Client: An arginine next to a tyrosine marks the site on my target, a bacterial PIN domain-containing protein. I have an 86-residue minibinder to go with it.

Target sequence: MRLLISDANVLIDIEEGELVPVLFQLPHRIATPDILFFDELESHHPELPEAGLELLPMSGDLIDEAGRQAAVHSAPSRYDMLALVLAREQECVLLTGDNPLRKLASEQGVEVHGTLWLVEQMIGEMLLSRDAARAAYERMRSRGSRLPWEKAFRRLERL

Starting binder: SVKKRLKRMFKEYREDFEELGDEGQEFYDIAEDYLNNDDDDDEAVIDRLFALFEAIAAEFTDPEDQPVLEFAGYAAASLRFLAAPP

Computed backbone of the complex, before any changes:
């Protein structure tokens, strides 16, 4: 239904929460730039494409645009700039929890959501119970994910 | 990795580059050598790749040439991206 372009950290959060099968049951296309996958995700997360992650090639012009923006905006990583530039070109959602990237994306008119939003989409689609979401957040926390945990559990209680 | 994938993709496009004349063959040869060796001057090689890409893209405008030209542009841009400091 919708195309969502993800940075590496959101995908890692989902994997650490053991939510990868649920992620790809959402009525969305979930993608990341191919360069980002091969250099940041492939070595430790090689199963993501088989699970449903789309790897999108970028034209040379878009890759160069990401490089130019990365030279000006030091806080987001260079690979994160690929995701932003791709999401902007595709006029689709960018998935990130990185505050500098969220701020830059918003300034460029790109719709931004994070890991909490994704989990709440899973609950809203009846693919994940509230109790299962709580357990996933606990797994993410125990495995080192850096999310706003008080906010995450509070929002979960209000669903 | 991206470099490993580019090595594989260049092999798949080898004959297509041969059809882009001397400058296409030079693009292929320089890129393949760069991908197999770590001691080259990144800036000089990448600058040469872009110069060659611009030349072959300007000369070869037939629709049959566009897939290899799109790959060439993608490859040069990817290598520049990877060579830049983090």
């Amino acid at each position: 239904m919708r195309l969502l372009i993800s940075d590496a950290n959101v995908l890692i959060d989902i994997e650490e929460g053991e939510l990868v099968p649920v992620l790809f049951q959402l009525p969305h296309r979930i993608a990341t730039p191919d360069i980002l996958f091969f250099d940041e995700l492939e070595s430790h997360h090689p199963e993501l494409p088989e699970a449903g992650l789309e790897l999108l090639p970028m034209s040379g012009d878009l890759i160069d645009e990401a490089g130019r923006q990365a030279a000006v905006h030091s806080a987001p990583s260079r690979y994160d700039m690929l995701a932003l530039v791709l999401a902007r070109e595709q006029e689709c959602v960018l998935l990130t929890g990185d505050n500098p990237l969220r701020k830059l994306a918003s300034e460029q008119g790109v719709e931004v959501h994070g890991t909490l939003w994704l989990v709440e989409q899973m609950i809203g689609e009846m693919l994940l119970s509230r109790d299962a979401a709580r357990a996933a957040y606990e797994r993410m926390r125990s495995r080192g994910s850096r999310l706003p945990w008080e906010k995450a559990f509070r929002r979960l209680e209000r669903l | 990795s991206v470099k490993k994938r580019l090595k594989r993709m260049f092999k798949e496009y080898r004959e297509d580059f041969e059809e882009l004349g001397d400058e296409g063959q030079e693009f292929y040869d320089i890129a393949e050598d760069y991908l197999n060796n770590d001691d080259d001057d990144d800036e000089a090689v990448i600058d040469r790749l872009f110069a060659l890409f611009e030349a072959i893209a300007a000369e070869f405008t037939d629709p049959e040439d566009q897939p290899v030209l799109e790959f060439a542009g993608y490859a040069a841009a990817s290598l520049r991206f990877l060579a830049a400091p983090p």

How does the binder sit?

Consultant: Every structure and verdict here is a prediction, resting on a modeled interface score and not on measurement. The arginine is the target's R78. From helix 4, the binder's F81 hydrogen-bonds to it through the backbone and packs against it and the target's I35, I63, Y79 and L82. On the same helix, Y74 hydrogen-bonds to the target's D34, A77 rests on G60 and I63, and R80 pairs with D64. The binder's S1, V2 and R5 meet the target around F38, D39 and E42. Each variant is compared with the reference, the best design so far.

Client: What happens with A to H at position 77 and F to W at position 81?

Consultant: The variant is far inferior by the score. It has no reliable pose, so its contacts are unknown. Both mutations enlarge side chains that already lie against the target, so crowding is plausible.

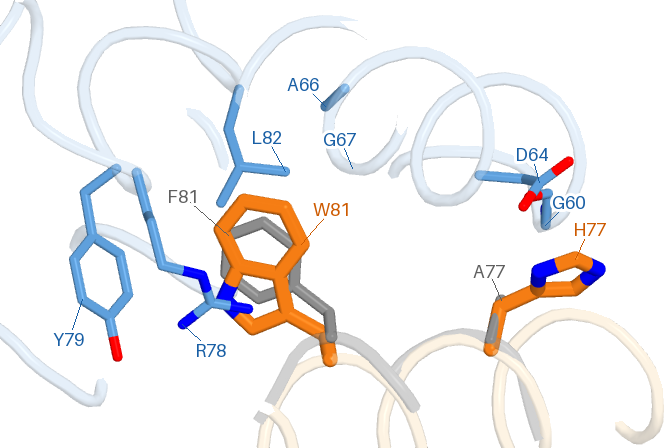
Binder mutations A to H at position 77 and F to W at position 81 near target G60, R78 and Y79, with old side chains gray, new ones orange and target residues blue. Here and below, any dashes link polar atoms that lie close in one sampled model; the text counts only contacts that most of the models share.

Client: And A to L at position 77 with F to D at position 81?

Consultant: That pair is computed to be strongly unfavorable, again without a trustworthy pose. Aspartate would put a charge where the ring meets mostly nonpolar groups, and leucine may be too large against the target's G60. Either could be responsible.

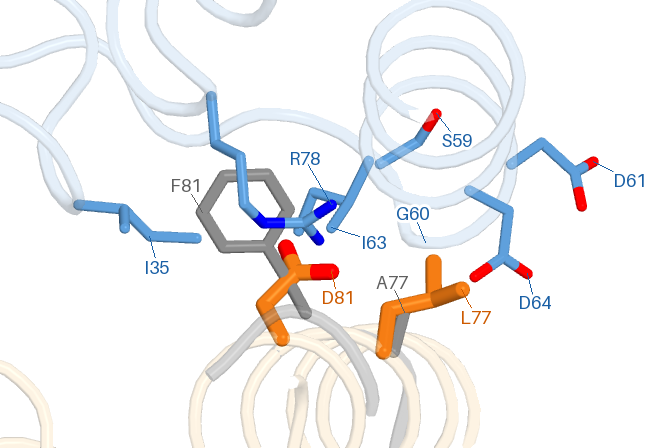
A to L at position 77 and F to D at position 81, overlaid on the earlier pose near target G60, I63 and R78.

Client: What about S to G at position 78 and R to E at position 80?

Consultant: By the score, it is inferior by a wide margin. The binder's salt bridge to the target's D64 gives way to two neighboring negative charges, which probably repel. Glycine may also loosen the helix. A new backbone hydrogen bond from the binder's A84 to the target's R78 does not compensate.

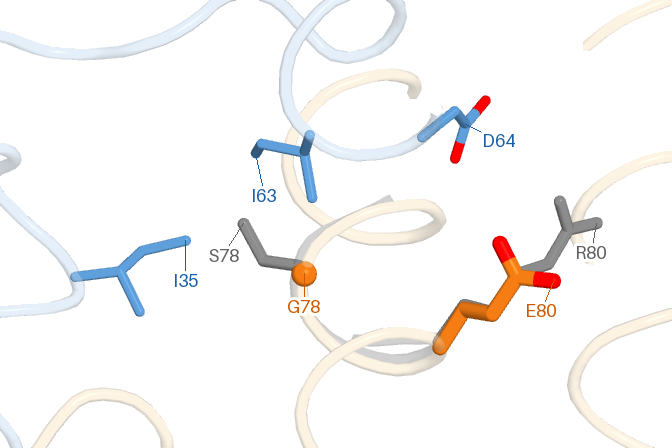
S to G at position 78 and R to E at position 80, with target I35, I63 and D64.

Client: How about V to M at position 2 and K to L at position 3?

Consultant: This variant is superior by the score and becomes the reference. V2 packs on the target's I35 and D39, whereas M2 packs on I35 and F38 and keeps the backbone hydrogen bond to D39. A longer, flexible nonpolar chain seems to suit that aromatic neighbor. Position 3 makes no lasting contact either way, though an indirect contribution is possible.

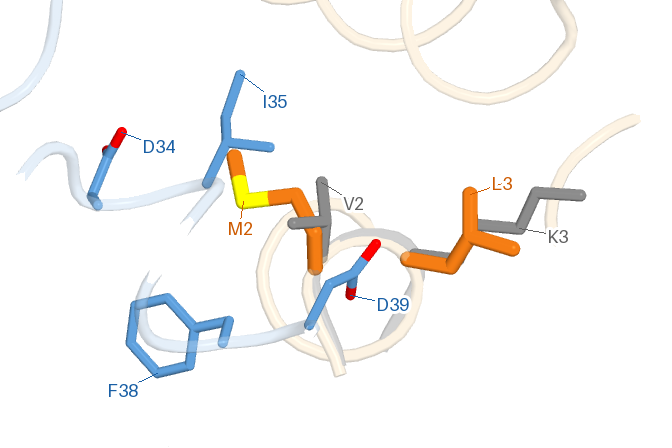
V to M at position 2 and K to L at position 3, with target I35, F38 and D39.

Client: Suppose we take L to G at position 82 and P to G at position 85.

Consultant: The result is computed to be unfavorable. The binder's L82 grazes the target's I35, D39 and Y79, and glycine gives that up. In the tail, G85 gains a backbone hydrogen bond to the target's R78, but the added flexibility of two glycines may cost more.

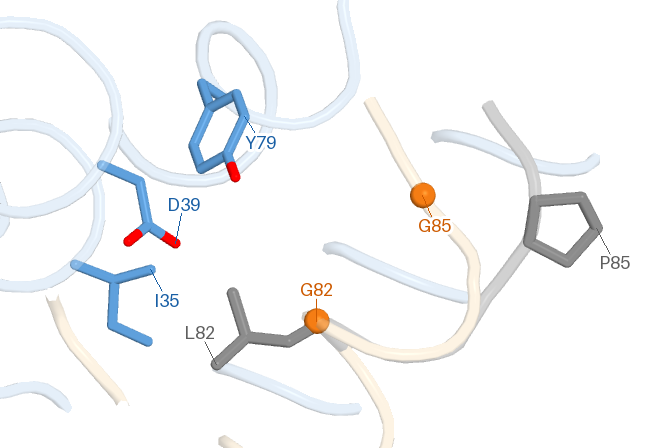
L to G at position 82 and P to G at position 85, with target I35, D39 and Y79.

Client: What of A to H at position 77 with P to R at position 85?

Consultant: It is markedly inferior by the score. H77 hydrogen-bonds to the target's D64, and R85 forms a salt bridge with D39. However, binder positions 77 and 74 both stop packing on the target's I63. I infer that the bulky histidine holds the helix off that nonpolar surface.

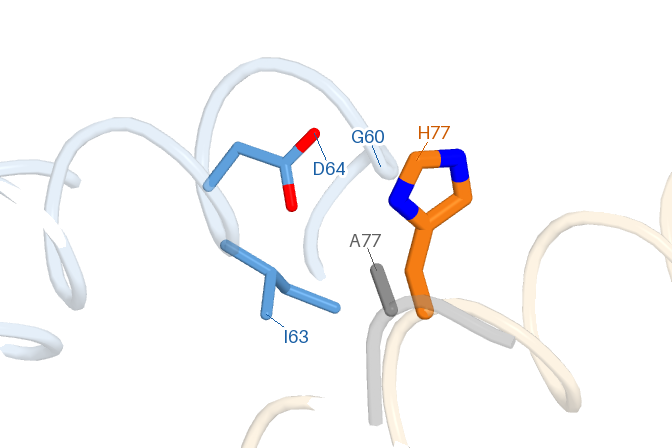
A to H at position 77, with target G60, I63 and D64.

Client: How do F to M at position 50, Y to F at position 74 and L to M at position 82 fare?

Consultant: Together they are computed to be unfavorable. Without the hydroxyl, F74 loses the hydrogen bond to the target's D34, and it also leaves P57 while staying on I63. The binder's F81 trades the target's I35 for A66. Both methionines make only glancing contacts, as their predecessors do, so position 74 is the likeliest cause.

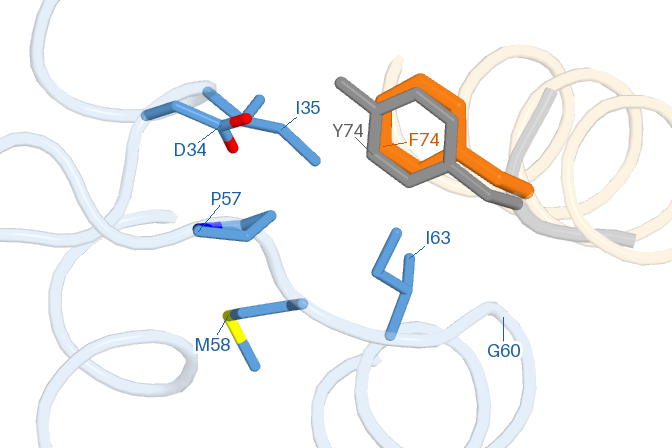
Y to F at position 74, with target D34, P57 and I63.

Client: And S to L at position 78 with A to E at position 84?

Consultant: The score is essentially unchanged, so the reference stays. The binder's L78 now packs on the target's I35, and E84 on the target's R78. Meanwhile the binder's F81 leaves I35, and Y74 loses its hydrogen bond to D34. Gains and losses may cancel, which suggests that this bond is not indispensable.

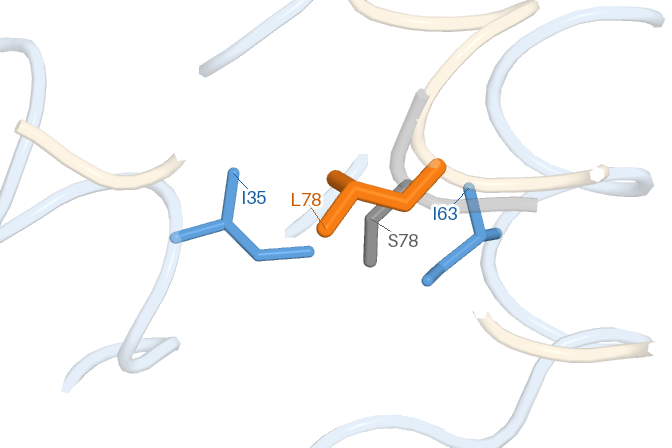
S to L at position 78, with target I35 and I63.

Client: What about F to R at position 50, Y to L at position 74 and P to A at position 86?

Consultant: That variant is inferior by the score. R50 gains a salt bridge to the target's D64, but the binder's R80 loses its own. L74 only brushes the target, lacking tyrosine's reach and hydroxyl. The binder's M2 also slips off the target's F38, and F81 off I35, while position 86 stays peripheral.

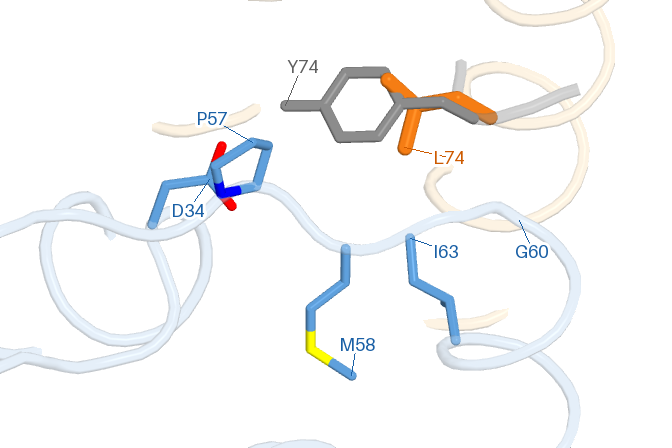
Y to L at position 74, with target D34, P57 and I63.

Client: Take S to F at position 1, R to Q at position 80 and L to K at position 82.

Consultant: The combination is computed to be highly unfavorable, and no dependable pose emerges. In the reference, S1 makes a backbone hydrogen bond to the target's E42 and R80 pairs with D64. Glutamine removes that positive charge, while the other mutations alter bulk and polarity. Their effects cannot be separated.

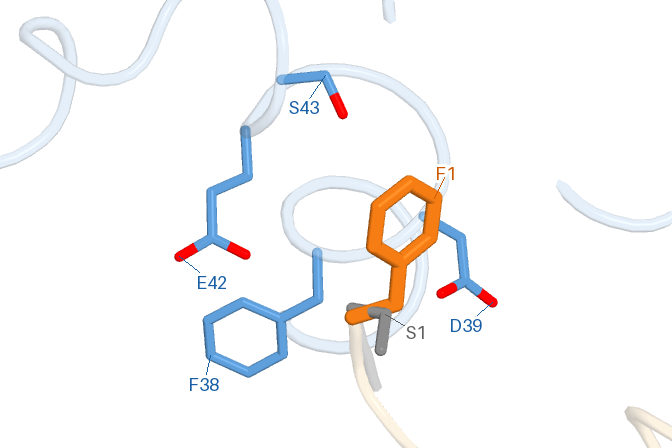
S to F at position 1, with target F38, D39 and E42.

Client: What does A to L at position 77 do alongside A to G at position 84?

Consultant: It is greatly inferior by the score, with no convincing placement. The binder's A84 hardly meets the target, whereas A77 lies directly on G60 and I63. Both variants carrying L77 lack a reliable pose, which points to limited room there.

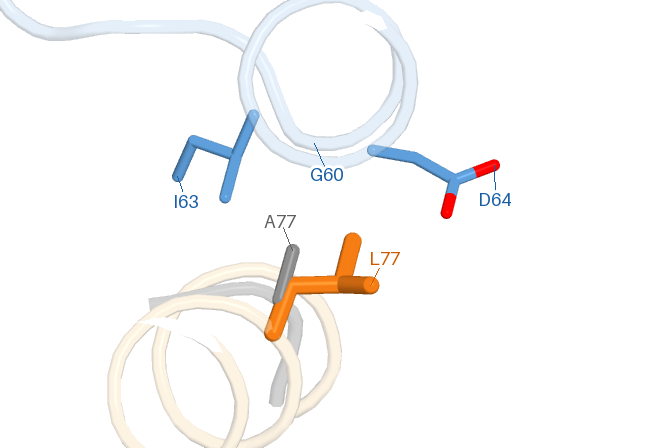
A to L at position 77, with target G60, I63 and D64.

Client: How about R to K at position 5, G to A at position 73 and Y to W at position 74?

Consultant: The computed effect is very unfavorable. K5 stays on the target's F38 but loses the salt bridge that R5 makes with D34 in the reference. W74 gives up tyrosine's hydrogen bond and packing for fleeting contacts, and A73 loses a faint touch on the target's G60. The larger ring may fit poorly, though it is not tested alone.

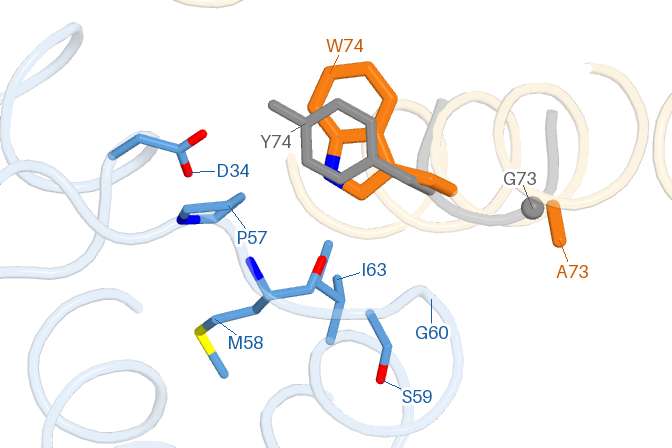
G to A at position 73 and Y to W at position 74, with target D34, G60 and I63.

Client: And R to H at position 5, E to R at position 64 and A to S at position 77?

Consultant: These are computed to be favorable, and all three carry into the new reference. S77 keeps alanine's packing on the target's G60 and I63 and adds hydrogen bonds to the G60 backbone and to D64. A small hydroxyl apparently fits where bulk does not. H5 retains the target's F38 without the D34 salt bridge, and the binder's R64 makes no stable contact. Serine is the likeliest contributor, but is not isolated.

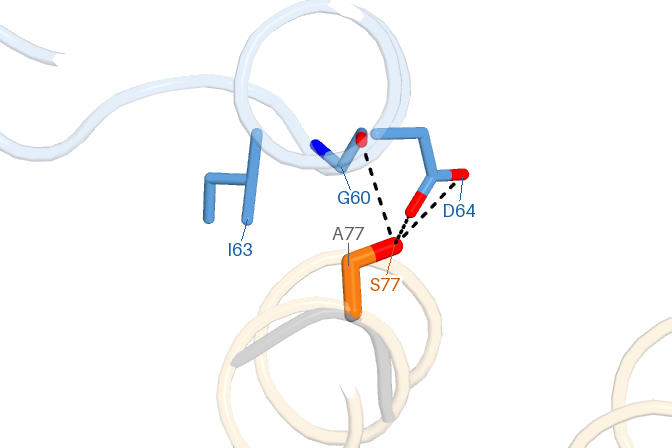
A to S at position 77, with target G60, I63 and D64.

Client: What about F to K at position 50 with R to K at position 80?

Consultant: The pair is superior by the score, so the reference now includes both. The salt bridge to the target's D64 changes hands: K50 forms it from helix 3, where phenylalanine only skims the acid, and K80 keeps a light touch. Having two positive groups nearby may help, although the earlier R50 variant shows that a bridge from this position guarantees nothing.

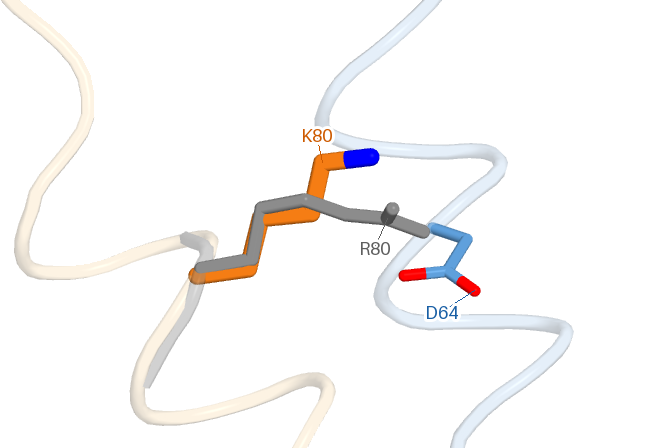
R to K at position 80, with target D64.

Client: Consider E to K at position 54, I to M at position 56 and D to G at position 62.

Consultant: They are computed to be about neutral and are not kept. These positions, in helix 3 and the following loop, have no persistent target contact before or after.

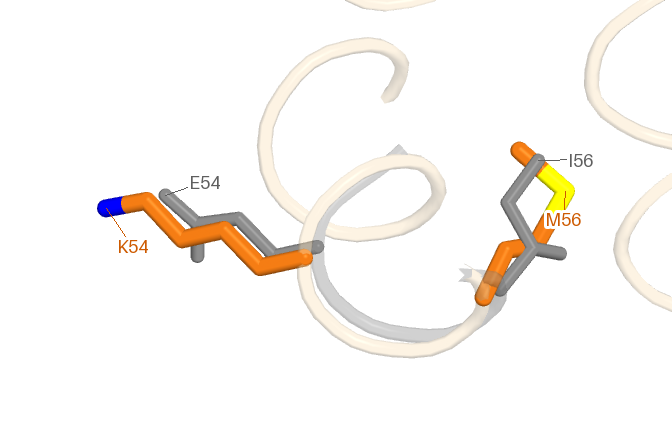
E to K at position 54 and I to M at position 56, with no target residue near enough to draw.

Client: And A to D at position 58 with L to V at position 69?

Consultant: The variant is roughly level by the score, and the reference stands. Neither position engages the target with either side chain, which probably explains the indifference.

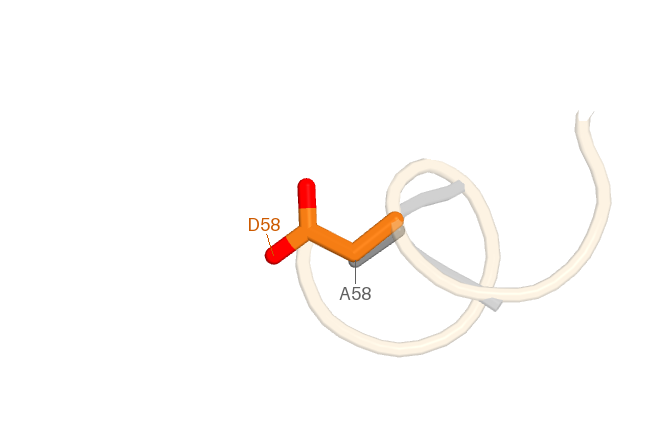
A to D at position 58, with no target residue close enough to show.

Client: What happens with Y to S at position 74 and S to V at position 77?

Consultant: This is far inferior by the score. S74 is too short to keep tyrosine's packing and its hydrogen bond to the target's D34. V77 still packs but has no hydroxyl for the target's G60 and D64. The D64 salt bridge shifts from the binder's K50 to K80, and new backbone bonding between S1 and the target's F38 does not offset the losses.

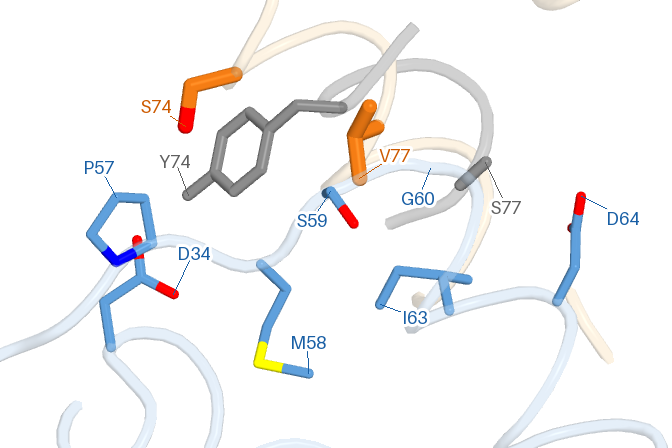
Y to S at position 74 and S to V at position 77, with target D34, G60, I63 and D64.

Client: How about K to F at position 80 and F to L at position 81?

Consultant: They are computed to be unfavorable. L81 keeps the target's I63, R78 and L82 but no longer reaches I35, G67 or Y79, so it seems to underfill the pocket. F80 removes a positive charge near the target's D64, and Y74 leaves P57. Extra backbone hydrogen bonds from binder positions 82 and 84 to the target's R78 do not make up the difference.

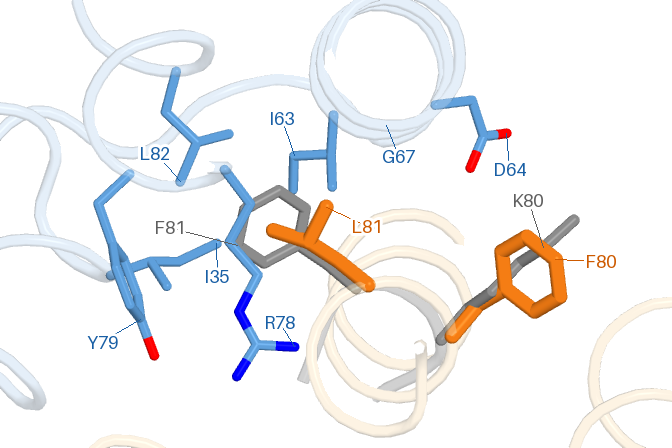
K to F at position 80 and F to L at position 81, with target I35, D64, R78 and Y79.

Client: Which design comes out best overall?

Consultant: The current reference, which carries M2, L3, H5, K50, R64, S77 and K80. It is far superior to the start by the score, with a confidently predicted interface.

Final binder: SMLKHLKRMFKEYREDFEELGDEGQEFYDIAEDYLNNDDDDDEAVIDRLKALFEAIAAEFTDPRDQPVLEFAGYAASSLKFLAAPP

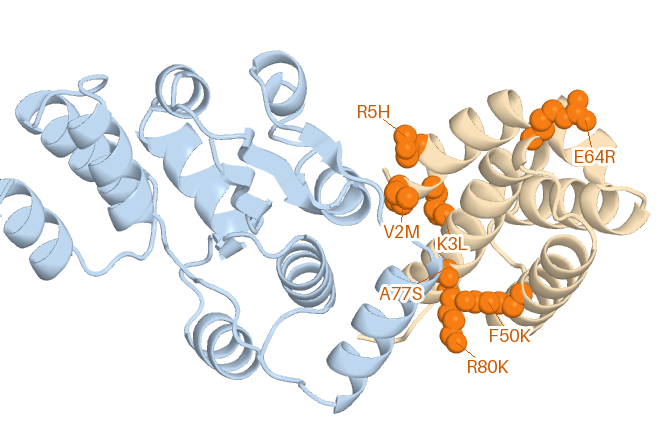
The final complex, with the target pale blue, the binder pale orange and side chains that differ from the start as orange spheres.

Client: So what does this target want from a binder?

Consultant: The predictions favor three anchors on helix 4. F81 fills the pocket formed by the target's I35, I63, G67, R78, Y79 and L82. Y74 supplies a ring for the target's P57 and I63 and a hydroxyl for D34. S77 is small enough to lie on the target's G60 while hydrogen-bonding to it and D64. Around these, they favor lysines at binder positions 50 and 80 near the target's D64, and a flexible nonpolar residue at position 2 against I35 and F38.

Because mutations come in groups, individual preferences remain inferences. Still, the predictions argue against bulk at binder position 77, an acid at 80, glycines at 82 and 85 together, and the replacements tried for Y74 and F81. Extra polar contacts at the edges are not expected to repay lost packing at the center.